The binder covers a surface of the UPF0473 protein AOC36_06010, from the Terrabacteria group, that spans a helical face, neighbouring strands and the C-terminal tail. It is a nanobody, numbered sequentially rather than by an antibody scheme. Every structure and binding outcome here is computed, and none is measured.

Target sequence: MDETTMIVIDNEGNEVTMEILFTFKDDNYGKEYVLYINPEDEDGEVYVSSYTEEGELLDITDEQEWDMIEEVFNAFILKHDEDLVH

Starting nanobody: QVQLQESGGGLVQAGSSLRLACAATGSIDNLKIMGWYRQAPGKQRGMVAIIADDGSTKYADSVKGRFTISRDNAKNTVYLQMNSLKPEDTATYYCHAYNTGTVGNKISTEDYWGQGTQVTVSS

Here is the predicted structure of the unmutated complex.
């Protein structure tokens, strides 16, 4: 059941329950990624982090890595067309 | 800002064909997915066909084999070729465009709609 949600600590130290859209692994970067949303936000923004085997979320700062992630996200959205419209 | 203008709708007999076009203007550099949705009276708006900038497509089951979506990136125009039209295809057809961008650690999304073009198929 909890594979579809996760807890994130915000800038104020509060626990926020996030909804996971999907995860994926990229063999070129050797990393696993989680894409998730705050279900209470209406702005349609999708958070992206890589994560360690221990479950720590890490920021992504490399421009080429972000380009790859965006391509994966758009392929997911095409498959799940209900997420295209607001 | 993106503006979408549909054309090509009309009144036709069952079994006829129509071709819809949708031209995009404005801030069009990052239009990743374009497509067509339709809404008949009393129904929810539903996906008909969508096409990504790499040419990948998806179709509603009800139109597979009859409708073909295509995209001319040089003209920023998406087309819907509708063959073997049925009365059940009667609806307002809306062009839709979907844009993404990266800001910080987030993917930002925006979508845009045309005003719609009427397709009416009589038996």
């Amino acid at each position: 059941m909890d594979e579809t949600t996760m807890i994130v600590i915000d800038n104020e130290g509060n626990e926020v329950t996030m909804e996971i859209l999907f995860t994926f692994k990229d063999d070129n970067y050797g990393k696993e990624y989680v894409l998730y949303i705050n279900p209470e936000d209406e702005d349609g923004e999708v958070y992206v982090s890589s994560y360690t085997e221990e479950g720590e979320l890490l920021d992504i700062t490399d421009e080429q890595e972000w380009d790859m992630i965006e391509e994966v996200f758009n392929a997911f959205i095409l498959k799940h067309d209900e997420d295209l419209v607001h | 800002q993106v503006q979408l203008q549909e054309s090509g709708g009309g009144l036709v007999q069952a079994g006829s064909s129509l071709r819809l076009a949708c031209a995009a203007t404005g801030s069009i550099d990052n239009l990743k997915i374009m497509g067509w949705y339709r809404q008949a009276p009393g129904k929810q708006r539903g996906m008909v066909a969508i096409i990504a900038d790499d040419g990948s497509t998806k179709y509603a089951d009800s139109v597979k084999g009859r409708f073909t979506i295509s995209r001319d990136n040089a003209k920023n125009t998406v087309y819907l070729q509708m063959n073997s039209l049925k009365p059940e295809d009667t609806a307002t057809y809306y062009c839709h465009a979907y844009n993404t961008g990266t800001v910080g650690n987030k993917i930002s999304t925006e979508d845009y709609w045309g005003q719609g073009t009427q397709v009416t198929v009589s038996s």

Each round is compared with the parent sequence, the best design so far. All substitutions are in the binder.

Problem: Is the variant with I107F, S108G and D111R a stronger or weaker binder than the parent sequence?

Solution: It is predicted to be far weaker. In CDR3, I107 pairs its backbone with target V46 and packs against V48 and F73, S108 grazes E45, and D111 hydrogen-bonds to H86. The variant has no reliable pose. A bulkier ring or the charge reversal could be responsible, but their effects cannot be separated.

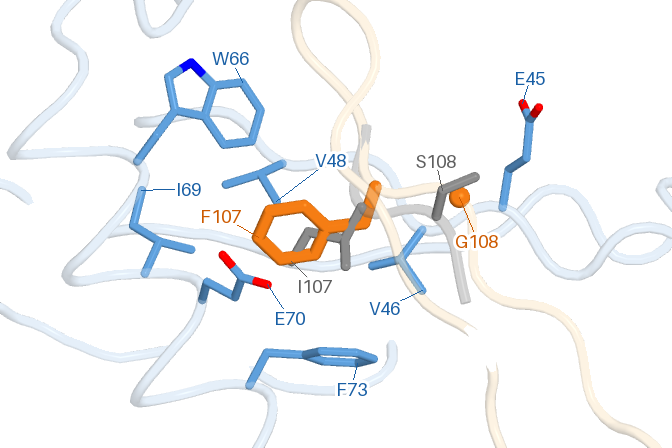
I107F and S108G near target V46, V48 and F73, with old side chains gray, new ones orange and target residues blue. In every panel, a dashed line is a polar contact in that particular model; the text goes by what most predictions agree on, which may be fewer bonds.

Problem: How does A52Y change affinity?

Solution: Predicted affinity falls sharply. A52, in CDR2, only brushes target L78, and with tyrosine the model cannot place the binder confidently. There is probably too little room for a large ring.

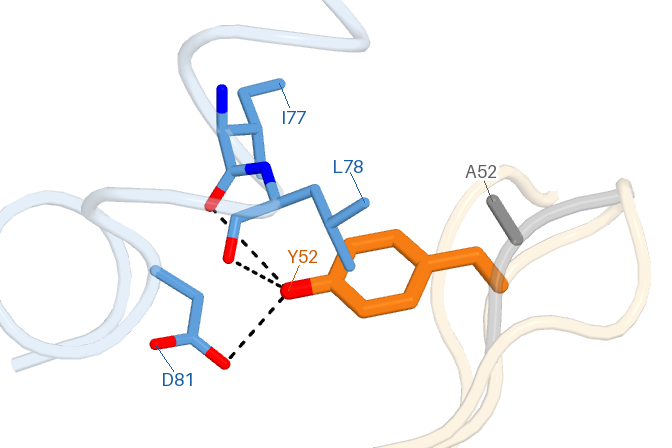
A52Y near target I77, L78 and D81.

Problem: Should S56R with H96S be a concern?

Solution: Yes, binding is predicted to worsen. S56 in CDR2 skims target L78, while H96 in CDR3 rests on L84 and V85. No dependable pose emerges. Serine may cover that greasy tail poorly, though arginine could also contribute.

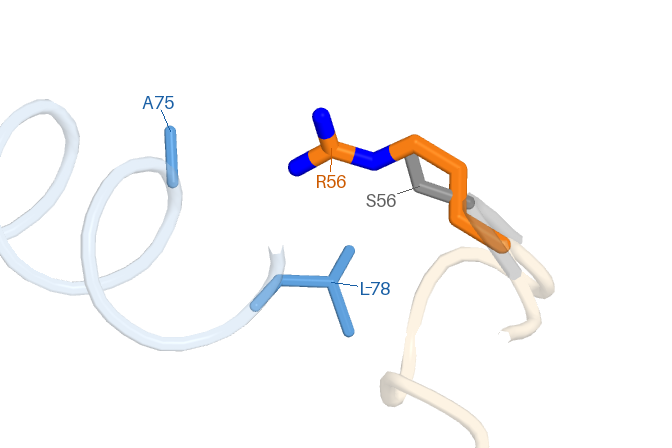
S56R near target A75 and L78.

Problem: Which binds more strongly, the parent sequence or the variant with N105S, I107L and D111Y?

Solution: The parent sequence, by a wide predicted margin. CDR3 residues N105 and I107 form backbone hydrogen bonds with target V48 and V46, and D111 holds H86. The variant's placement is uncertain. Leucine may suit strand pairing less than β-branched isoleucine does, but it is not tested alone.

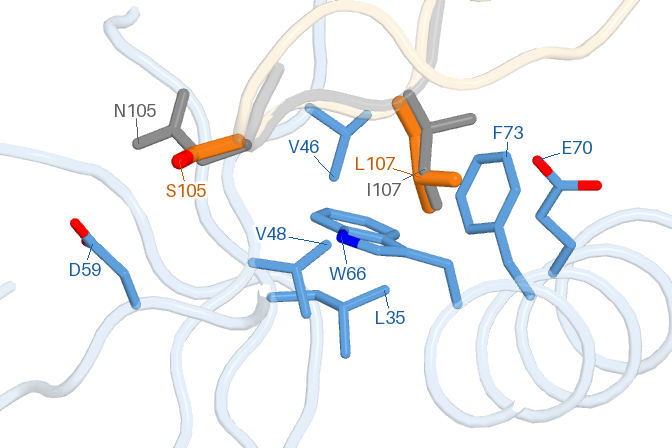
I107L and N105S near target V46, V48 and F73.

Problem: Do G104L and K106G make a stronger binder or a weaker one?

Solution: A weaker one is predicted, with no trustworthy pose. In CDR3, G104 lies lightly against target W66, while K106 packs on E45 and Y47 and forms a salt bridge with E45. Glycine removes that side chain, and leucine may restrict the loop's turn.

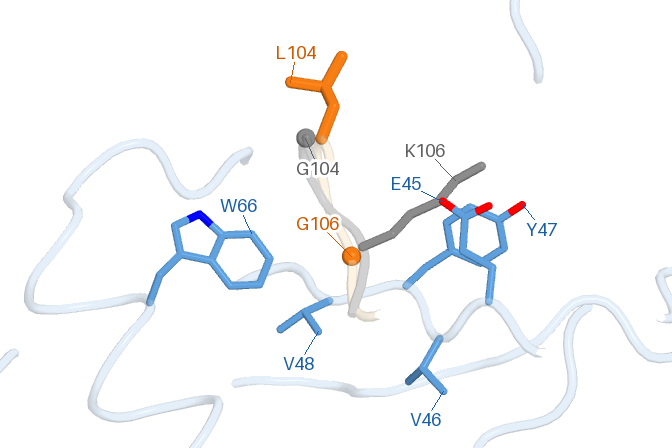
K106G and G104L near target E45, Y47 and W66.

Problem: What do S56R, H96Q and G104L do to affinity?

Solution: They lower it greatly in the prediction. The original residues sit by target L78, the L84–V85 tail and W66, respectively. All three positions have already been changed in weaker variants, and without a settled pose the cause remains open.

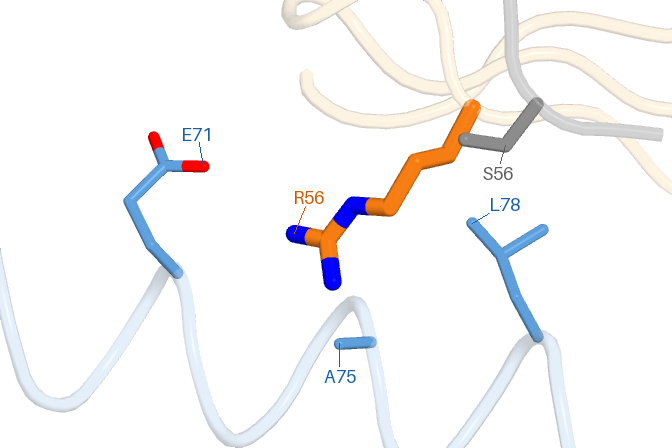
S56R near target E71, A75 and L78.

Problem: Is there reason to worry about S56Y, K58P and N105L?

Solution: Yes, predicted binding is much worse, and the pose is unresolved. K58 in CDR2 bonds to the backbone of target K79 and forms a salt bridge with D81. Proline can do neither and may distort the binder's strand. The bulkier residues replacing S56, beside target L78, and N105, beside V48, could also matter.

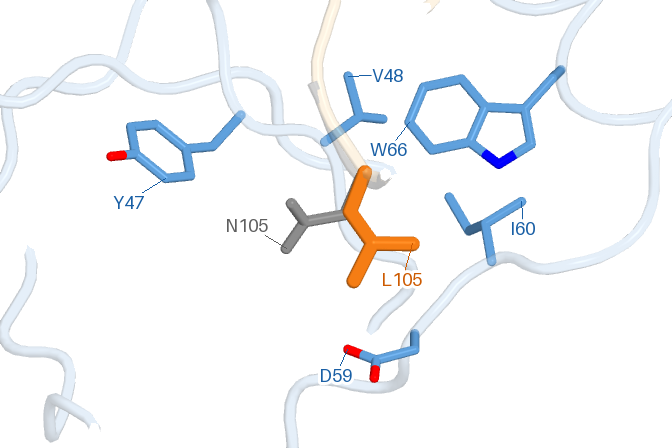
N105L near target V48, D59 and W66.

Problem: Which ranks higher, T102V or the parent sequence?

Solution: T102V is predicted to bind more strongly and becomes the parent sequence. Both residues at this CDR3 position pack against target W66, and binder T100 now also packs on E70. Valine keeps threonine's shape but replaces its hydroxyl with a methyl, which plausibly suits the aromatic surface better.

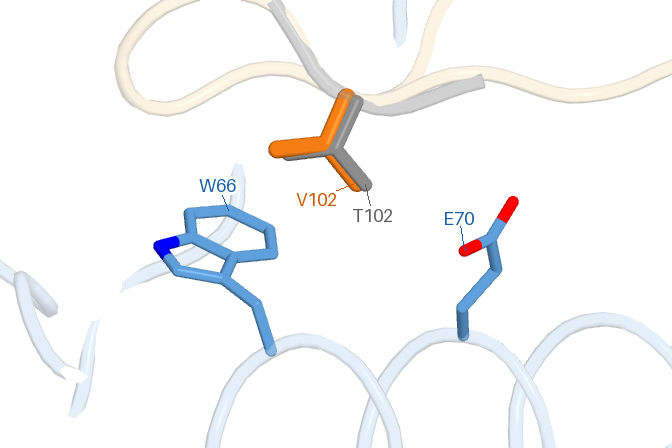
T102V near target W66 and E70.

Problem: Is S108L a stronger binder or a weaker one?

Solution: Neither; predicted binding is about equal, so S108 stays. Serine grazes target G44 and E45, whereas leucine packs on E45, and binder T100 loses its packing on E70. A greasy contact with a charged residue probably offers little.

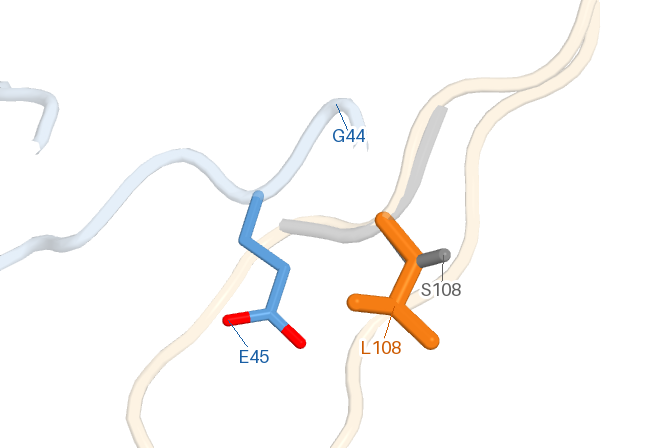
S108L near target G44 and E45.

Problem: How do S56R, N105R and D111Y affect affinity?

Solution: Expected affinity drops steeply. In the parent sequence, S56 skims target L78 and D111 bonds to H86. N105 hydrogen-bonds to D59 and the backbones of V48 and I60, and packs on D59 and W66. Arginine might overfill this site, but there is no credible pose to confirm it.

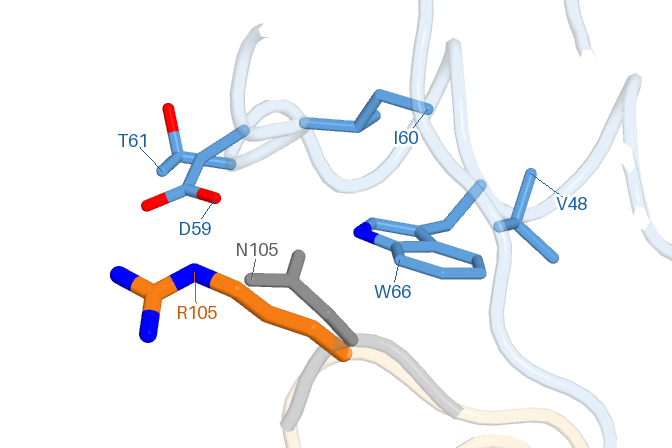
N105R near target V48, D59, I60 and W66.

Problem: Are Y98E, G101E and G104P cause for concern?

Solution: Yes, the predicted loss is large, and no clear pose remains. In CDR3, Y98 packs on target I77 and L84, while the glycines brush E70 and W66. The glutamates put charge beside a hydrophobic patch and an acidic residue, and proline constrains the loop. Any of these could hurt.

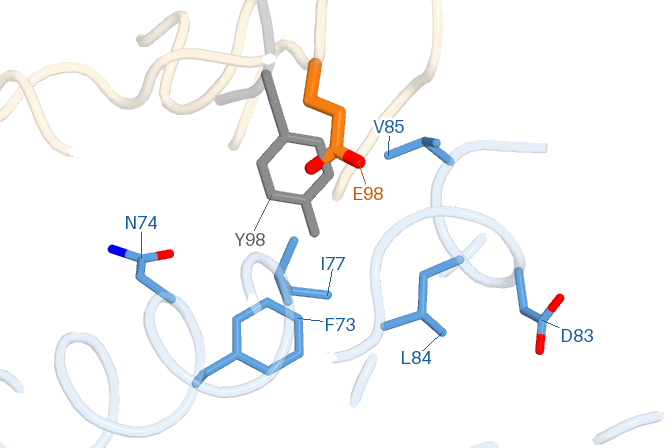
Y98E near target F73, I77 and L84.

Problem: Rank S56D with K58N against the parent sequence. Which binds more strongly?

Solution: The variant, according to the prediction, and both substitutions carry forward. Position 56 still only skims target L78. N58 trades lysine's bonds to K79 and D81 for a hydrogen bond to the L78 backbone. Binder I33 gains contact with I77 and M47 with D81, while I33 and I50 leave L84 and Y37 leaves V85. The binder may seat better on the helix, but neither substitution can be credited alone.

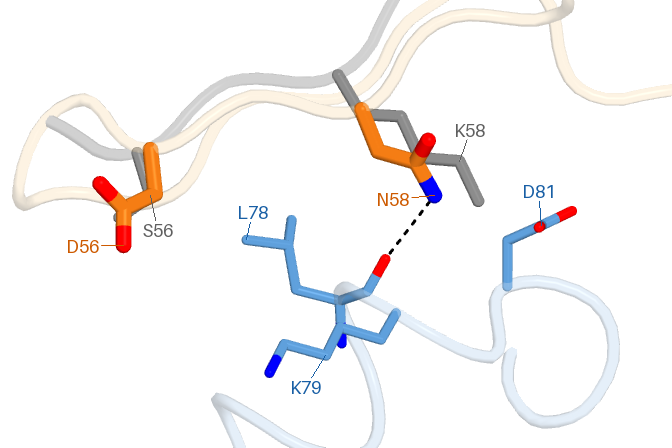
K58N and S56D near target L78, K79 and D81.

Problem: Do Y98F, T100S and T109V give a stronger or weaker binder?

Solution: A stronger one is predicted, and it becomes the parent sequence. Within CDR3, Y98 has been packing only on target I77, whereas F98 reaches F73, I77 and L84. S100 keeps threonine's hydrogen bonds to E70 and N74 without its packing. V109 retains F73, packs on G44 and bonds to it backbone to backbone.

Elsewhere, binder V102 gains contact with E70, N105 loses its bonds to V48 and D59, and D111 stops packing on H86. Removing two hydroxyls near F73 plausibly helps, though the three substitutions are only tested together.

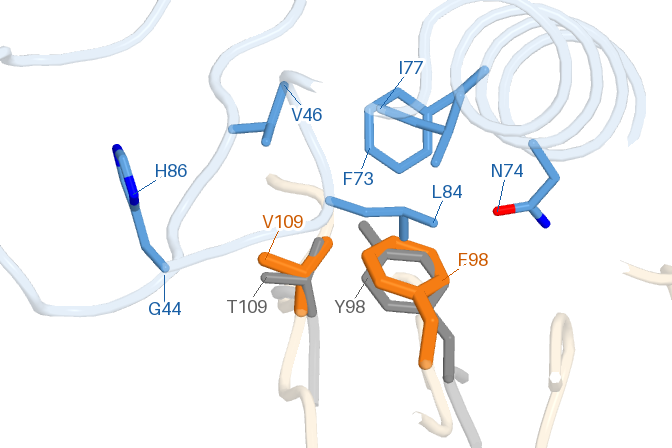
T109V and Y98F near target G44, F73, I77 and L84.

Problem: How do K106M, I107N and V109L change affinity?

Solution: They are predicted to reduce it greatly, leaving the pose in doubt. K106 lies on target E45 and Y47, while I107 and V109 pair with the V46 and G44 backbones and flank F73. The variant loses a positive charge and two β-branched residues, and polar asparagine probably suits that hydrophobic site poorly.

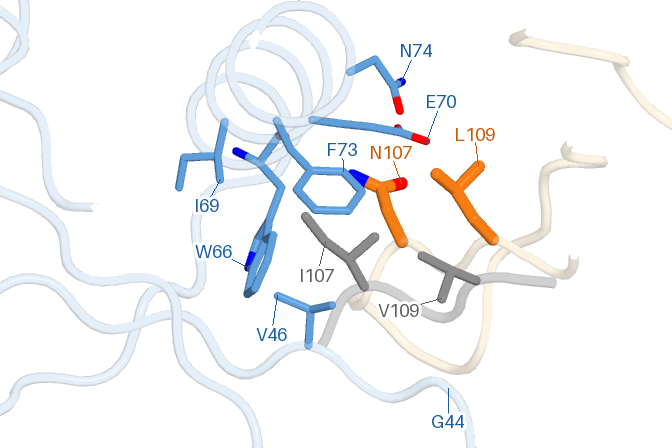
I107N and V109L near target G44, V46 and F73, with the variant laid onto the earlier design's pose.

Problem: Should D56N, N58R and V102T worry a designer?

Solution: Yes, predicted binding weakens. Position 56 still skims target L78. R58 keeps the L78 backbone bond, shifts its packing to K79 and D81, and forms a salt bridge with D81. T102 stays on W66 and hydrogen-bonds to E70, while binder S100 loses its E70 bond and H96 gains contact with V85. The added contacts do not explain the decline, although restoring threonine undoes an earlier gain.

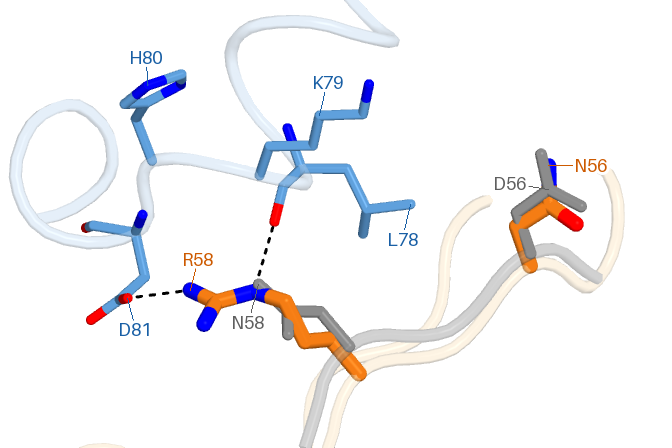
N58R and D56N near target L78, K79 and D81.

Problem: Which binds more strongly, N105G or the parent sequence?

Solution: They look equivalent in the prediction, so N105 stays. By now this asparagine only packs on target W66, which glycine merely grazes. That contact seems to contribute little.

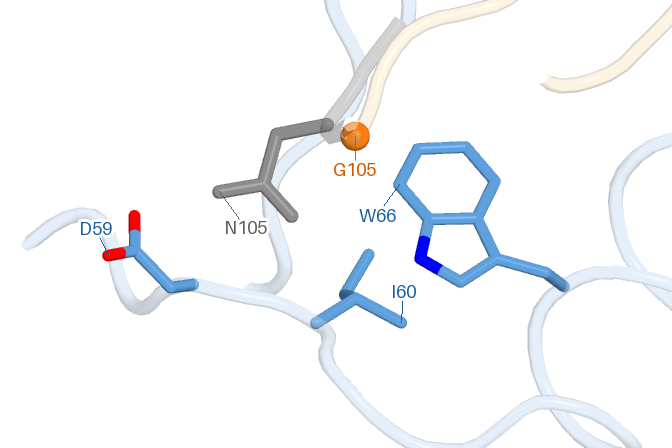
N105G near target D59, I60 and W66.

The best design overall comes from round 13 and carries S56D, K58N, Y98F, T100S, V102 in place of threonine, and T109V. It is predicted to bind far better than the start, with a confidently modelled interface.

Final nanobody: QVQLQESGGGLVQAGSSLRLACAATGSIDNLKIMGWYRQAPGKQRGMVAIIADDGDTNYADSVKGRFTISRDNAKNTVYLQMNSLKPEDTATYYCHAFNSGVVGNKISVEDYWGQGTQVTVSS

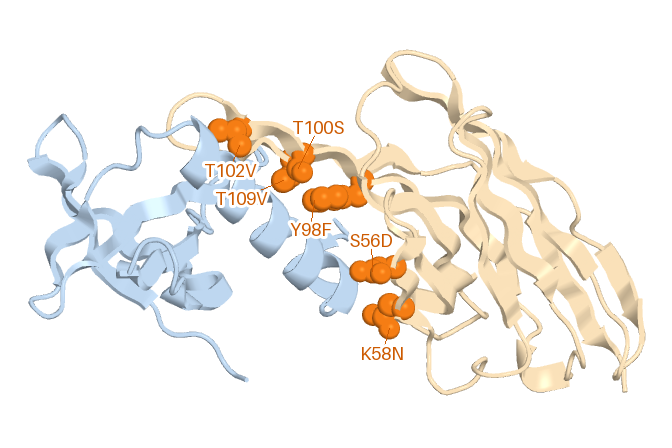
The final complex, with the target pale blue, the binder pale orange and side chains that differ from the start as orange spheres.

For this target, the predictions favor nonpolar cover over the helical face: valine at binder position 102 against target W66, phenylalanine at 98 across F73, I77 and L84, and I33, I50 and a small residue at 52 around L78. Along the target's G44–V48 stretch, they favor β-branched hydrophobic residues at binder positions 107 and 109, which pair backbones with the target while packing on F73. Binder K106 lies over E45 and Y47, and framework Y37 and W113 cover V85.

Short polar side chains suit the rest, with serine at 100 bonding to target E70 and N74, and asparagine at 58, accompanied by D56, bonding to the L78 backbone. Apart from T102V, these gains come in groups, so individual preferences are tentative. A salt bridge to target D81 appears dispensable, as do the side chain at binder 105 and extra bulk at 108. The predictions argue most directly against a large ring at 52 and, on evidence from combined substitutions, against charge at 98, arginine at 56, and replacing G104 or I107.